The binder in this study covers a patch of Ner, a bacterial DNA-binding protein, made of helical stretches and the short loops beside them. The patch is largely nonpolar, with exposed backbone and a few charged side chains.

Target sequence: MNGNEVINHVDWHRIDIVAAIHKAGFTMRELSTAAGLAPDTLKNALHRHYPKGERIIADVLGTMPEHIWPSRYSYKRRM

The starting binder is a nanobody: EVQLVESGGGVVQPGGSLRLSCVASRINFRIAVMAWYRQTPGNQRDWLATINKLGITKYADSVKGRFTVSRDNAKNTVYLQMNSLRPEDTALYYCRDLILQYWGQGTLVTVSS

Structure prediction before any mutation:
């Protein structure tokens, strides 16, 4: 992460995001309820632009939303 | 409601050590992902360290090897052990719950002779 200055232009596959969350000790539903959301709300970030959910996921995974979903943030990051 | 209360800040000489504490209330601390940040005047808050519910830690390069984050789930507390302190470590230190996105109020650390 620290030595990688090139931004990946391809969004992470949904399966890889879910796997990373599992490695951090959560299911998607558990993380959603832990964040004070309905059980199925956080997973919306996997399917469409949802800035709040994207921030929660990225912070929990120790990265930035634009690293996980470059296509959703590409204009802001490449300026 | 949710409260994160930092303590342990103070004045210390260069080369000294401090241990900060952050006590969390009204959260499920066992599953929390907790982080430490710091802020100097005129700057954004800088991330320093994170610890997840599994005890896995991650550190910013600027503090790696000098700072250690730890947690005690029985006390709902996350700690930041700061060693080999330098004048540039002078800042307001915050803990944060990364799942709920809540900040503490901060504790001031001053490293000065």
């Amino acid at each position: 992460m620290n030595g990688n200055e090139v931004i990946n232009h391809v969004d992470w596959h949904r399966i890889d995001i879910v796997a990373a969350i599992h490695k951090a000790g959560f299911t998607m539903r558990e993380l959603s309820t832990a964040a004070g959301l309905a059980p199925d709300t956080l997973k919306n970030a996997l399917h469409r632009h949802y800035p709040k959910g994207e921030r929660i996921i990225a912070d929990v995974l120790g990265t930035m939303p634009e690293h996980i979903w470059p296509s959703r943030y590409s204009y802001k990051r490449r300026m | 409601e949710v409260q994160l209360v930092e303590s342990g800040g103070g004045v210390v000489q260069p080369g000294g050590s401090l241990r900060l504490s952050c006590v969390a209330s009204r959260i499920n601390f066992r599953i929390a992902v907790m982080a430490w940040y710091r802020q100097t005047p005129g700057n954004q808050r800088d991330w320093l360290a994170t610890i997840n519910k599994l005890g896995i830690t991650k550190y910013a390069d600027s503090v790696k090897g000098r700072f250690t984050v730890s947690r005690d789930n029985a006390k709902n507390t996350v700690y930041l052990q700061m060693n080999s302190l330098r004048p540039e470590d002078t800042a307001l230190y915050y803990c944060r719950d990364l799942i709920l996105q809540y900040w503490g109020q901060g504790t001031l650390v001053t490293v000065s002779s």

All structures here are model-generated, and every binding effect is predicted by scoring those interfaces, not measured. Residues are numbered sequentially along each chain, not by an antibody scheme.

At the start, the binder's CDR3 lays I99 against target F26, L31, A34 and A35, while its L98 and Q101 meet target D59. From CDR1, V33 rests on target F26 and V60, and CDR2 reaches the target's loops through K53 and K58. Each design edits the binder and is compared with the template, the best design so far.

What happens with I31→F in CDR1 and L54→Q in CDR2?

Result: Predicted binding is much weaker. In the template, I31 grazes target F26 and A34, and L54 lies against target A24. The edited binder has no reliable modelled pose, so this design alone cannot show whether the added ring or the polar amide is responsible.

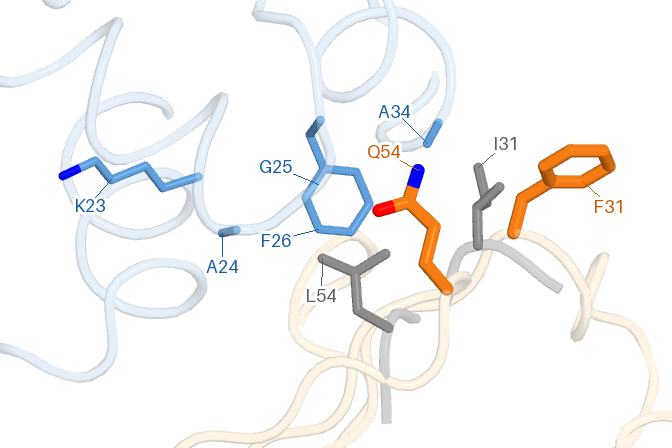
I31→F and L54→Q near target A24, F26 and A34, with old side chains in gray, new ones in orange and target residues in blue. Throughout, dashed lines are the polar contacts of just the one model drawn; the text goes by what most predictions agree on, which may be fewer bonds.

How does the binder fare with A32→S in CDR1 and R96→K in CDR3?

Result: This design is superior by the score and becomes the template. Position 32 makes no lasting target contact with either residue. R96 only brushes target D59, whereas K96 forms a salt bridge with it. That charge pair is a plausible explanation, although neither edit is tested alone.

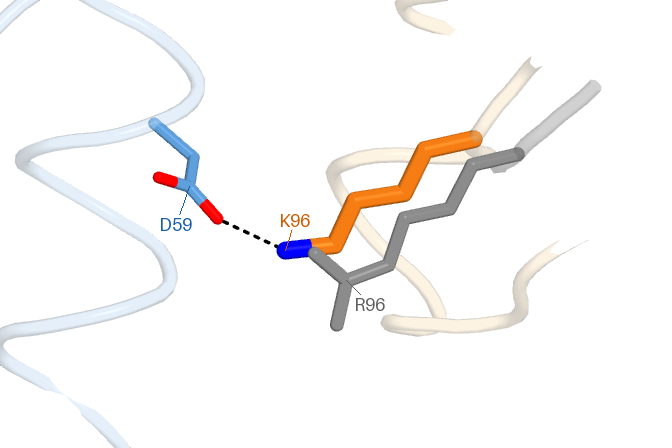
R96→K beside target D59.

What follows from L98→F and Q101→H, both in CDR3?

Result: The pair is predicted to destabilize the complex greatly, and the template stays. L98 packs against target D59 and V60, while Q101 lies on target I56 and hydrogen bonds to D59. With two rings in their place, no dependable pose emerges. Crowding or a lost hydrogen bond could each contribute.

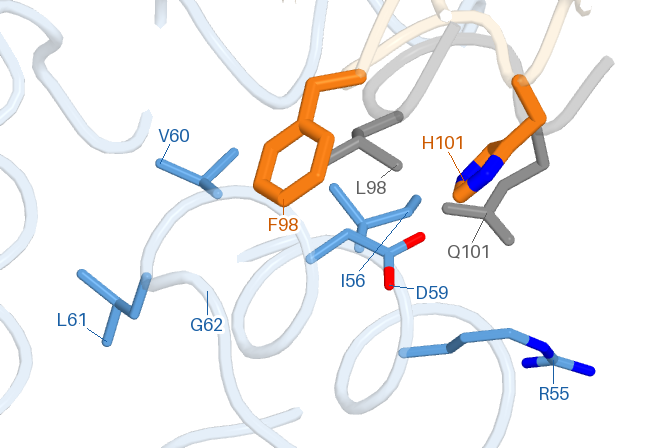
L98→F and Q101→H near target I56, D59 and V60.

What is the effect of R30→S in CDR1?

Result: Predicted binding is essentially unchanged, and the edit is not kept. Neither residue holds a contact with the target, so this positive charge appears to contribute little.

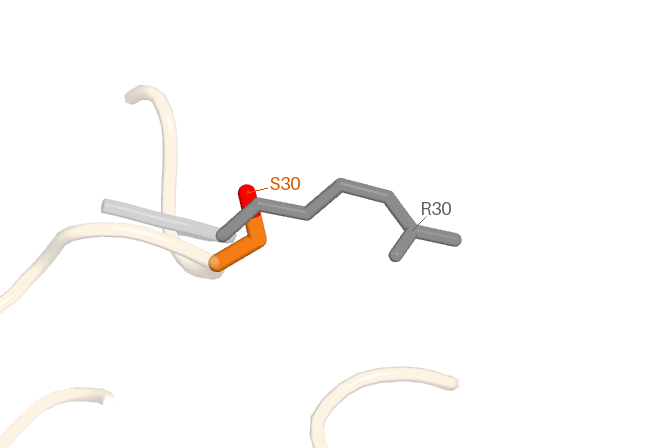
R30→S, with no target residue close enough to draw.

How do I31→R in CDR1 and K58→R in CDR2 compare with the template?

Result: This design is expected to be a weaker binder. I31 packs against target A34, but R31 only skims F26, E30 and T33. K58 hydrogen bonds to the backbone of target L61, while R58 makes glancing contacts from D59 to G62. Both edits trade a defined contact for loose ones, and either may be costly.

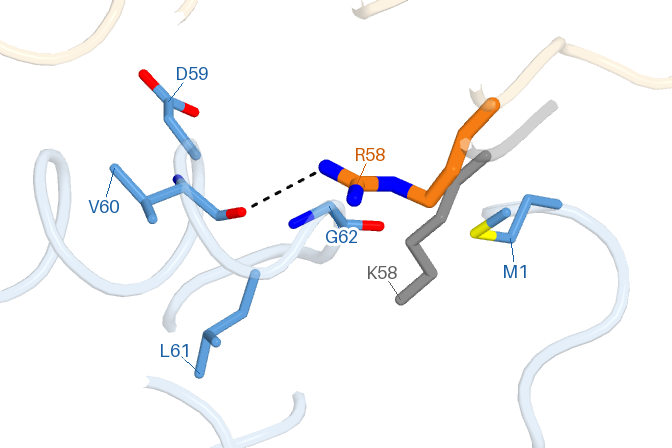
K58→R near target D59, V60, L61 and G62.

What about K53→R in CDR2 with L100→H in CDR3?

Result: The design is far inferior by the score. In the template, K53 lies along target G25 and F26 and hydrogen bonds to the G25 backbone, while L100 covers target A35. The variant cannot be placed with confidence. Arginine keeps the charge but changes the shape, and histidine is more polar than leucine, so both edits are suspects.

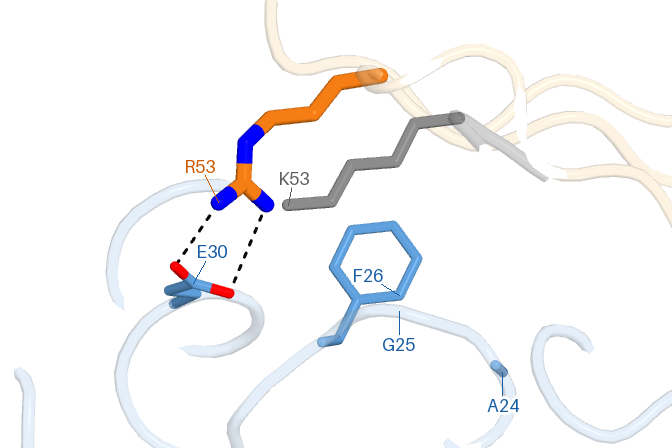
K53→R near target A24, G25, F26 and E30.

What do the neighbouring CDR3 edits I99→F and L100→A do?

Result: Predicted binding is far weaker. I99 fits among target F26, L31, A34 and A35, with L100 also on A35, and the edited loop yields no trustworthy pose. A rigid ring may not fit that hydrophobic cluster, and alanine may be too short to cover A35, but the two effects are not separated.

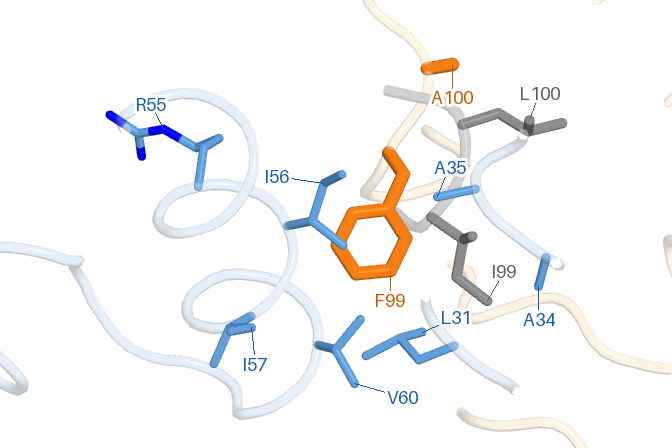
I99→F and L100→A, overlaid on the template's pose, near target L31, A34, A35 and I56.

What comes of N28→D in CDR1?

Result: The design is about level by the score, so the template remains. Position 28 has no steady contact with the target before or after, which probably leaves the new negative charge without a partner.

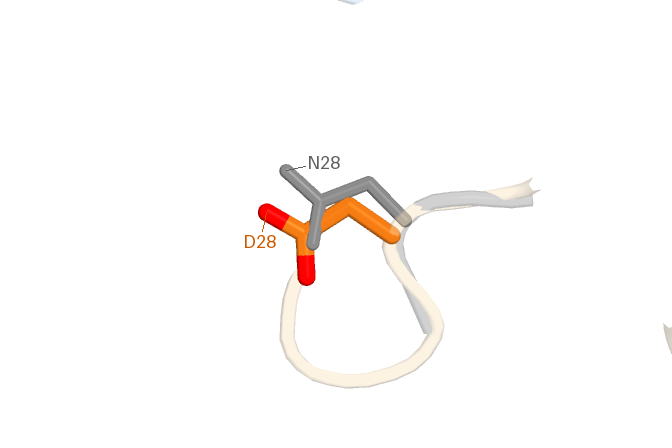
N28→D, with no target residue within drawing range.

How does L98→P in CDR3 fare?

Result: It is predicted to destabilize the complex. Proline still packs against target D59 and V60, and the binder's framework gains contacts: Y37 hydrogen bonds to target D59, and W47 meets target G62. The contacts therefore do not explain the loss. Proline's constrained backbone and missing amide hydrogen may suit this loop poorly.

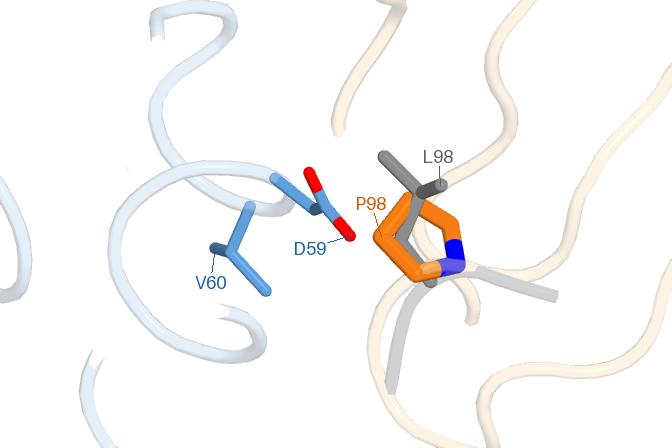
L98→P beside target D59 and V60.

What does L54→Q in CDR2 do by itself?

Result: Predicted binding is stronger, and this design becomes the template. Here L54 only grazes target K23, A24 and G25, and Q54 grazes K23 and G25, so the contacts offer no clear reason. A polar side chain may be comfortable at this rim. The outcome also points to I31→F as the likelier problem in the first design, though the template has since changed.

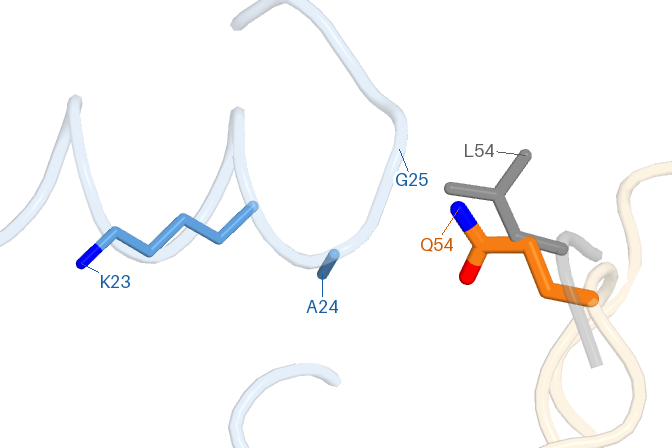
L54→Q near target K23, A24 and G25.

What is the outcome of L98→I in CDR3?

Result: This design is expected to be a much weaker binder. L98 rests against target D59, whereas the isoleucine variant has no convincing pose. The two residues are the same size, but isoleucine branches nearer the backbone, where there may be little room.

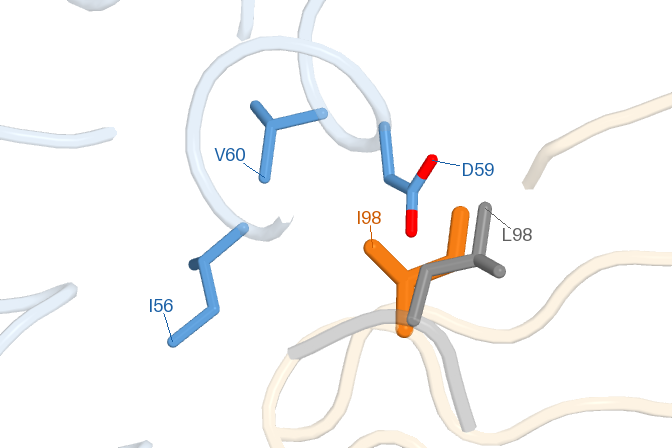
L98→I near target I56, D59 and V60.

What does L100→F in CDR3 bring?

Result: The edit is predicted to destabilize the complex severely. Leucine sits on target A35, and with phenylalanine the model finds no reliable placement. Both are hydrophobic, which suggests that size and shape also matter over this small target residue.

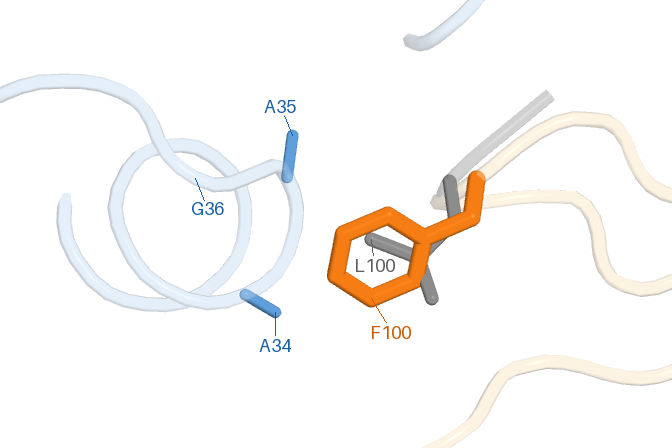
L100→F near target A34, A35 and G36.

How does the binder respond to L98→A in CDR3?

Result: It is expected to be a stronger binder and becomes the template. L98 packs only on target D59 here, while A98 meets both D59 and V60. Elsewhere, binder V33 gains target V60, Y37 hydrogen bonds to target D59, and W47 reaches target G62.

A small side chain seems to let the surfaces settle closer together. Proline gains the same framework contacts yet fares worse, so alanine's advantage may be that it makes room without constraining the backbone.

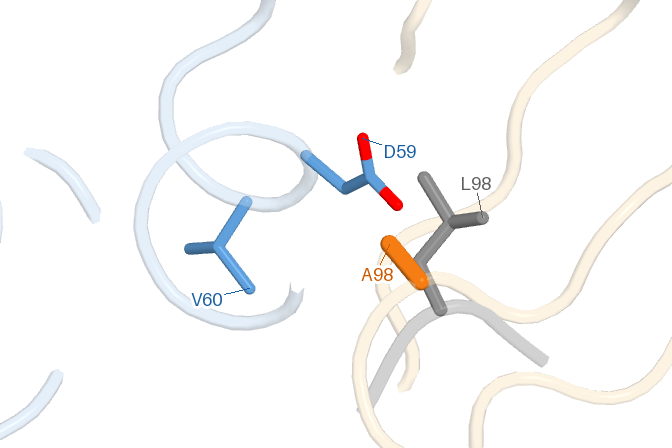
L98→A beside target D59 and V60.

What happens with V33→R in CDR1 and K53→M in CDR2?

Result: Predicted binding is much weaker, and the template stays. V33 packs on target F26 and V60, and K53 hydrogen bonds to the target's G25 backbone. No credible pose remains after the edits. Arginine brings bulk and charge to a nonpolar spot, and methionine cannot donate that hydrogen bond, so either could be responsible.

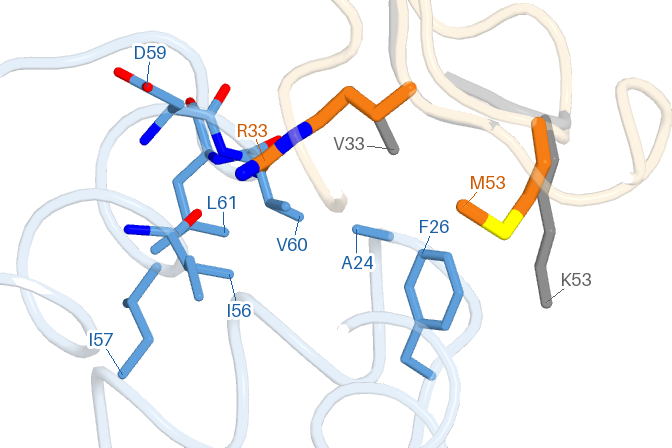
V33→R and K53→M, overlaid on the template's pose, near target A24, F26 and V60.

What is the effect of K53→I in CDR2?

Result: The design is far inferior by the score. Isoleucine still packs on target G25 and F26, but the hydrogen bond to the G25 backbone is gone. This single edit suggests that lysine's charged tip matters and that nonpolar contact cannot replace it.

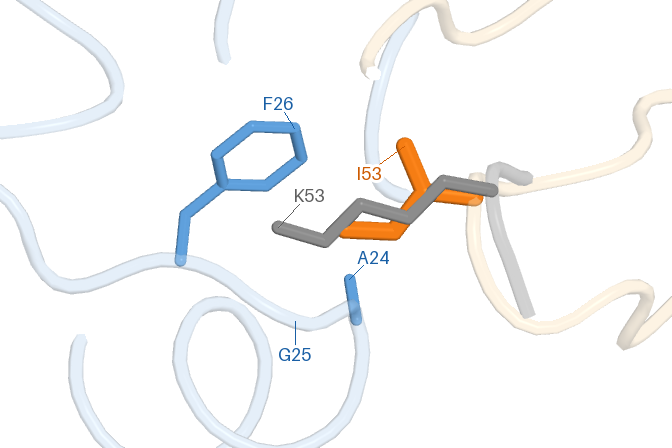
K53→I near target A24, G25 and F26.

What about I31→E in CDR1 together with K53→Q in CDR2?

Result: This design is expected to be a weaker binder. I31 grazes target F26 and A34, and E31 grazes only F26. Q53 keeps contact with target F26, but hydrogen bonds to the backbone of A24 instead of G25 and no longer packs on G25. The shifted bond may be a partial substitute, although the new acid at position 31 clouds the comparison.

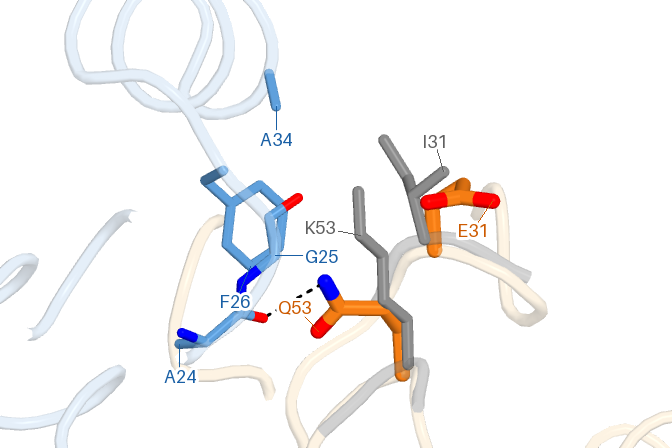
I31→E and K53→Q near target A24, G25, F26 and A34.

How does I99→L in CDR3 compare?

Result: Predicted binding is far weaker. Leucine keeps target F26 and A34 but loses L31 and A35, and neighbouring binder A98 loses target V60. Moving one branch point apparently spoils the fit to this hydrophobic cluster.

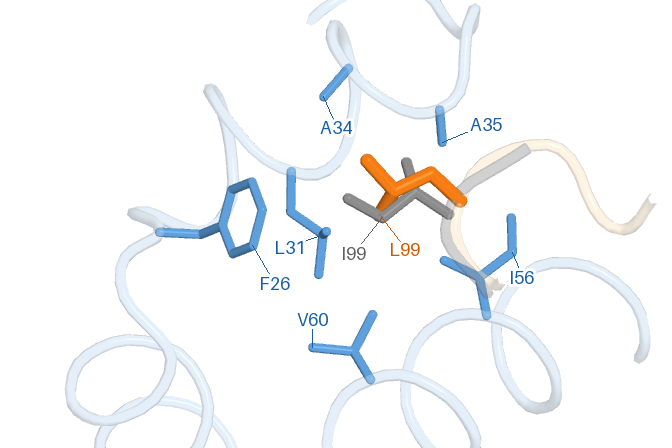
I99→L among target F26, L31, A34 and A35.

What follows from L100→Q in CDR3?

Result: The edit is predicted to destabilize the complex. Leucine's packing on target A35 gives way to a faint contact with A34. A polar amide is probably a poor cover for an alanine methyl group.

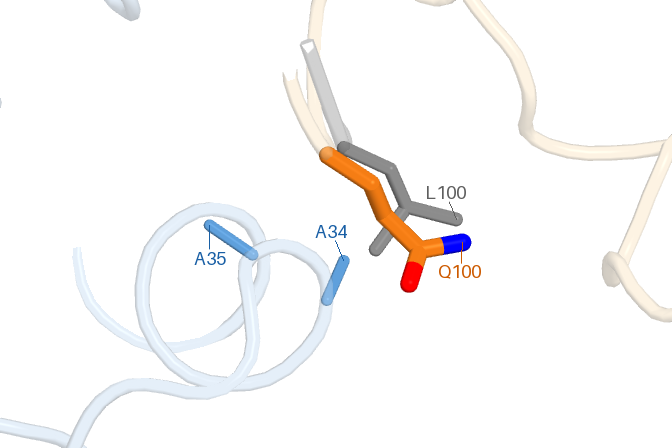
L100→Q near target A34 and A35.

What do Q54→L and I56→D, both in CDR2, do?

Result: The design is superior by the score and becomes the template. Q54 skims target K23, A24 and G25, while the restored leucine packs on A24. Binder I56 has no lasting contact, but D56 just reaches target K23, perhaps with some charge attraction. Neither edit can take sole credit, and because glutamine was favored earlier, the preference at position 54 may depend on its surroundings.

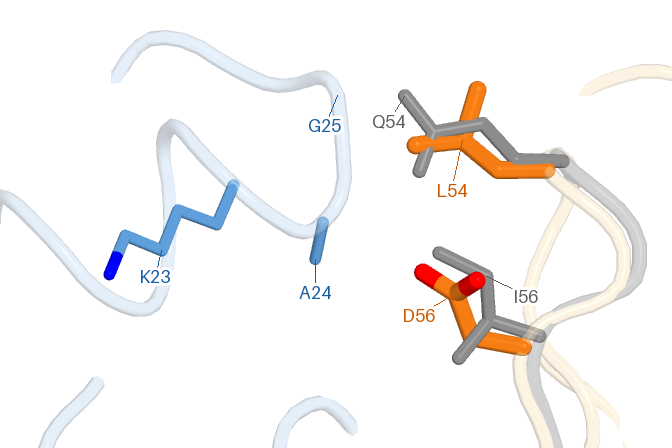
Q54→L and I56→D near target K23, A24 and G25.

This last template is the best design overall. It carries A32→S, I56→D, R96→K and L98→A, has a confidently modelled interface, and is predicted to bind much more strongly than the starting nanobody.

Final sequence: EVQLVESGGGVVQPGGSLRLSCVASRINFRISVMAWYRQTPGNQRDWLATINKLGDTKYADSVKGRFTVSRDNAKNTVYLQMNSLRPEDTALYYCKDAILQYWGQGTLVTVSS

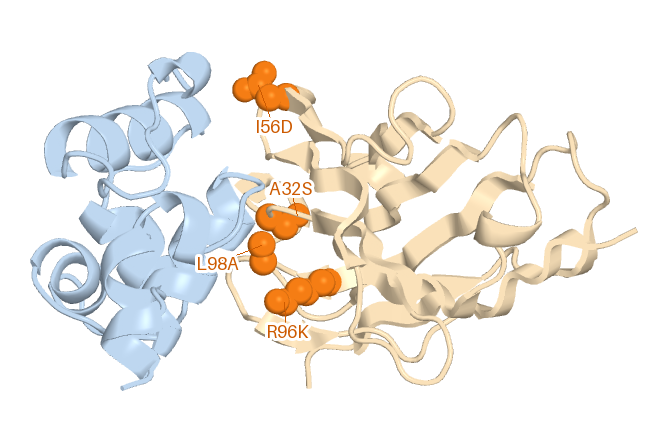
The final complex, with the target in pale blue, the binder in pale orange and side chains that differ from the start as orange spheres.

For this target, the predictions favor closely matched aliphatic side chains on the nonpolar patch: binder I99 among target F26, L31, A34 and A35, and L100 over A35, with V33 retained on F26 and V60. Around target D59, they favor a small alanine at binder position 98, accompanied by a salt bridge from K96 and hydrogen bonds from Y37 and Q101. They also favor lysine at binder position 53 to reach the target's G25 backbone, and the best design keeps K58 on the backbone of target L61.

Binder positions 28 and 30 tolerate the edits tried, while position 54 accepts leucine or glutamine depending on context. The predictions argue against aromatic rings at binder positions 98 to 100, isoleucine or proline at 98, leucine at 99, a polar side chain at 100, and a purely nonpolar one at 53.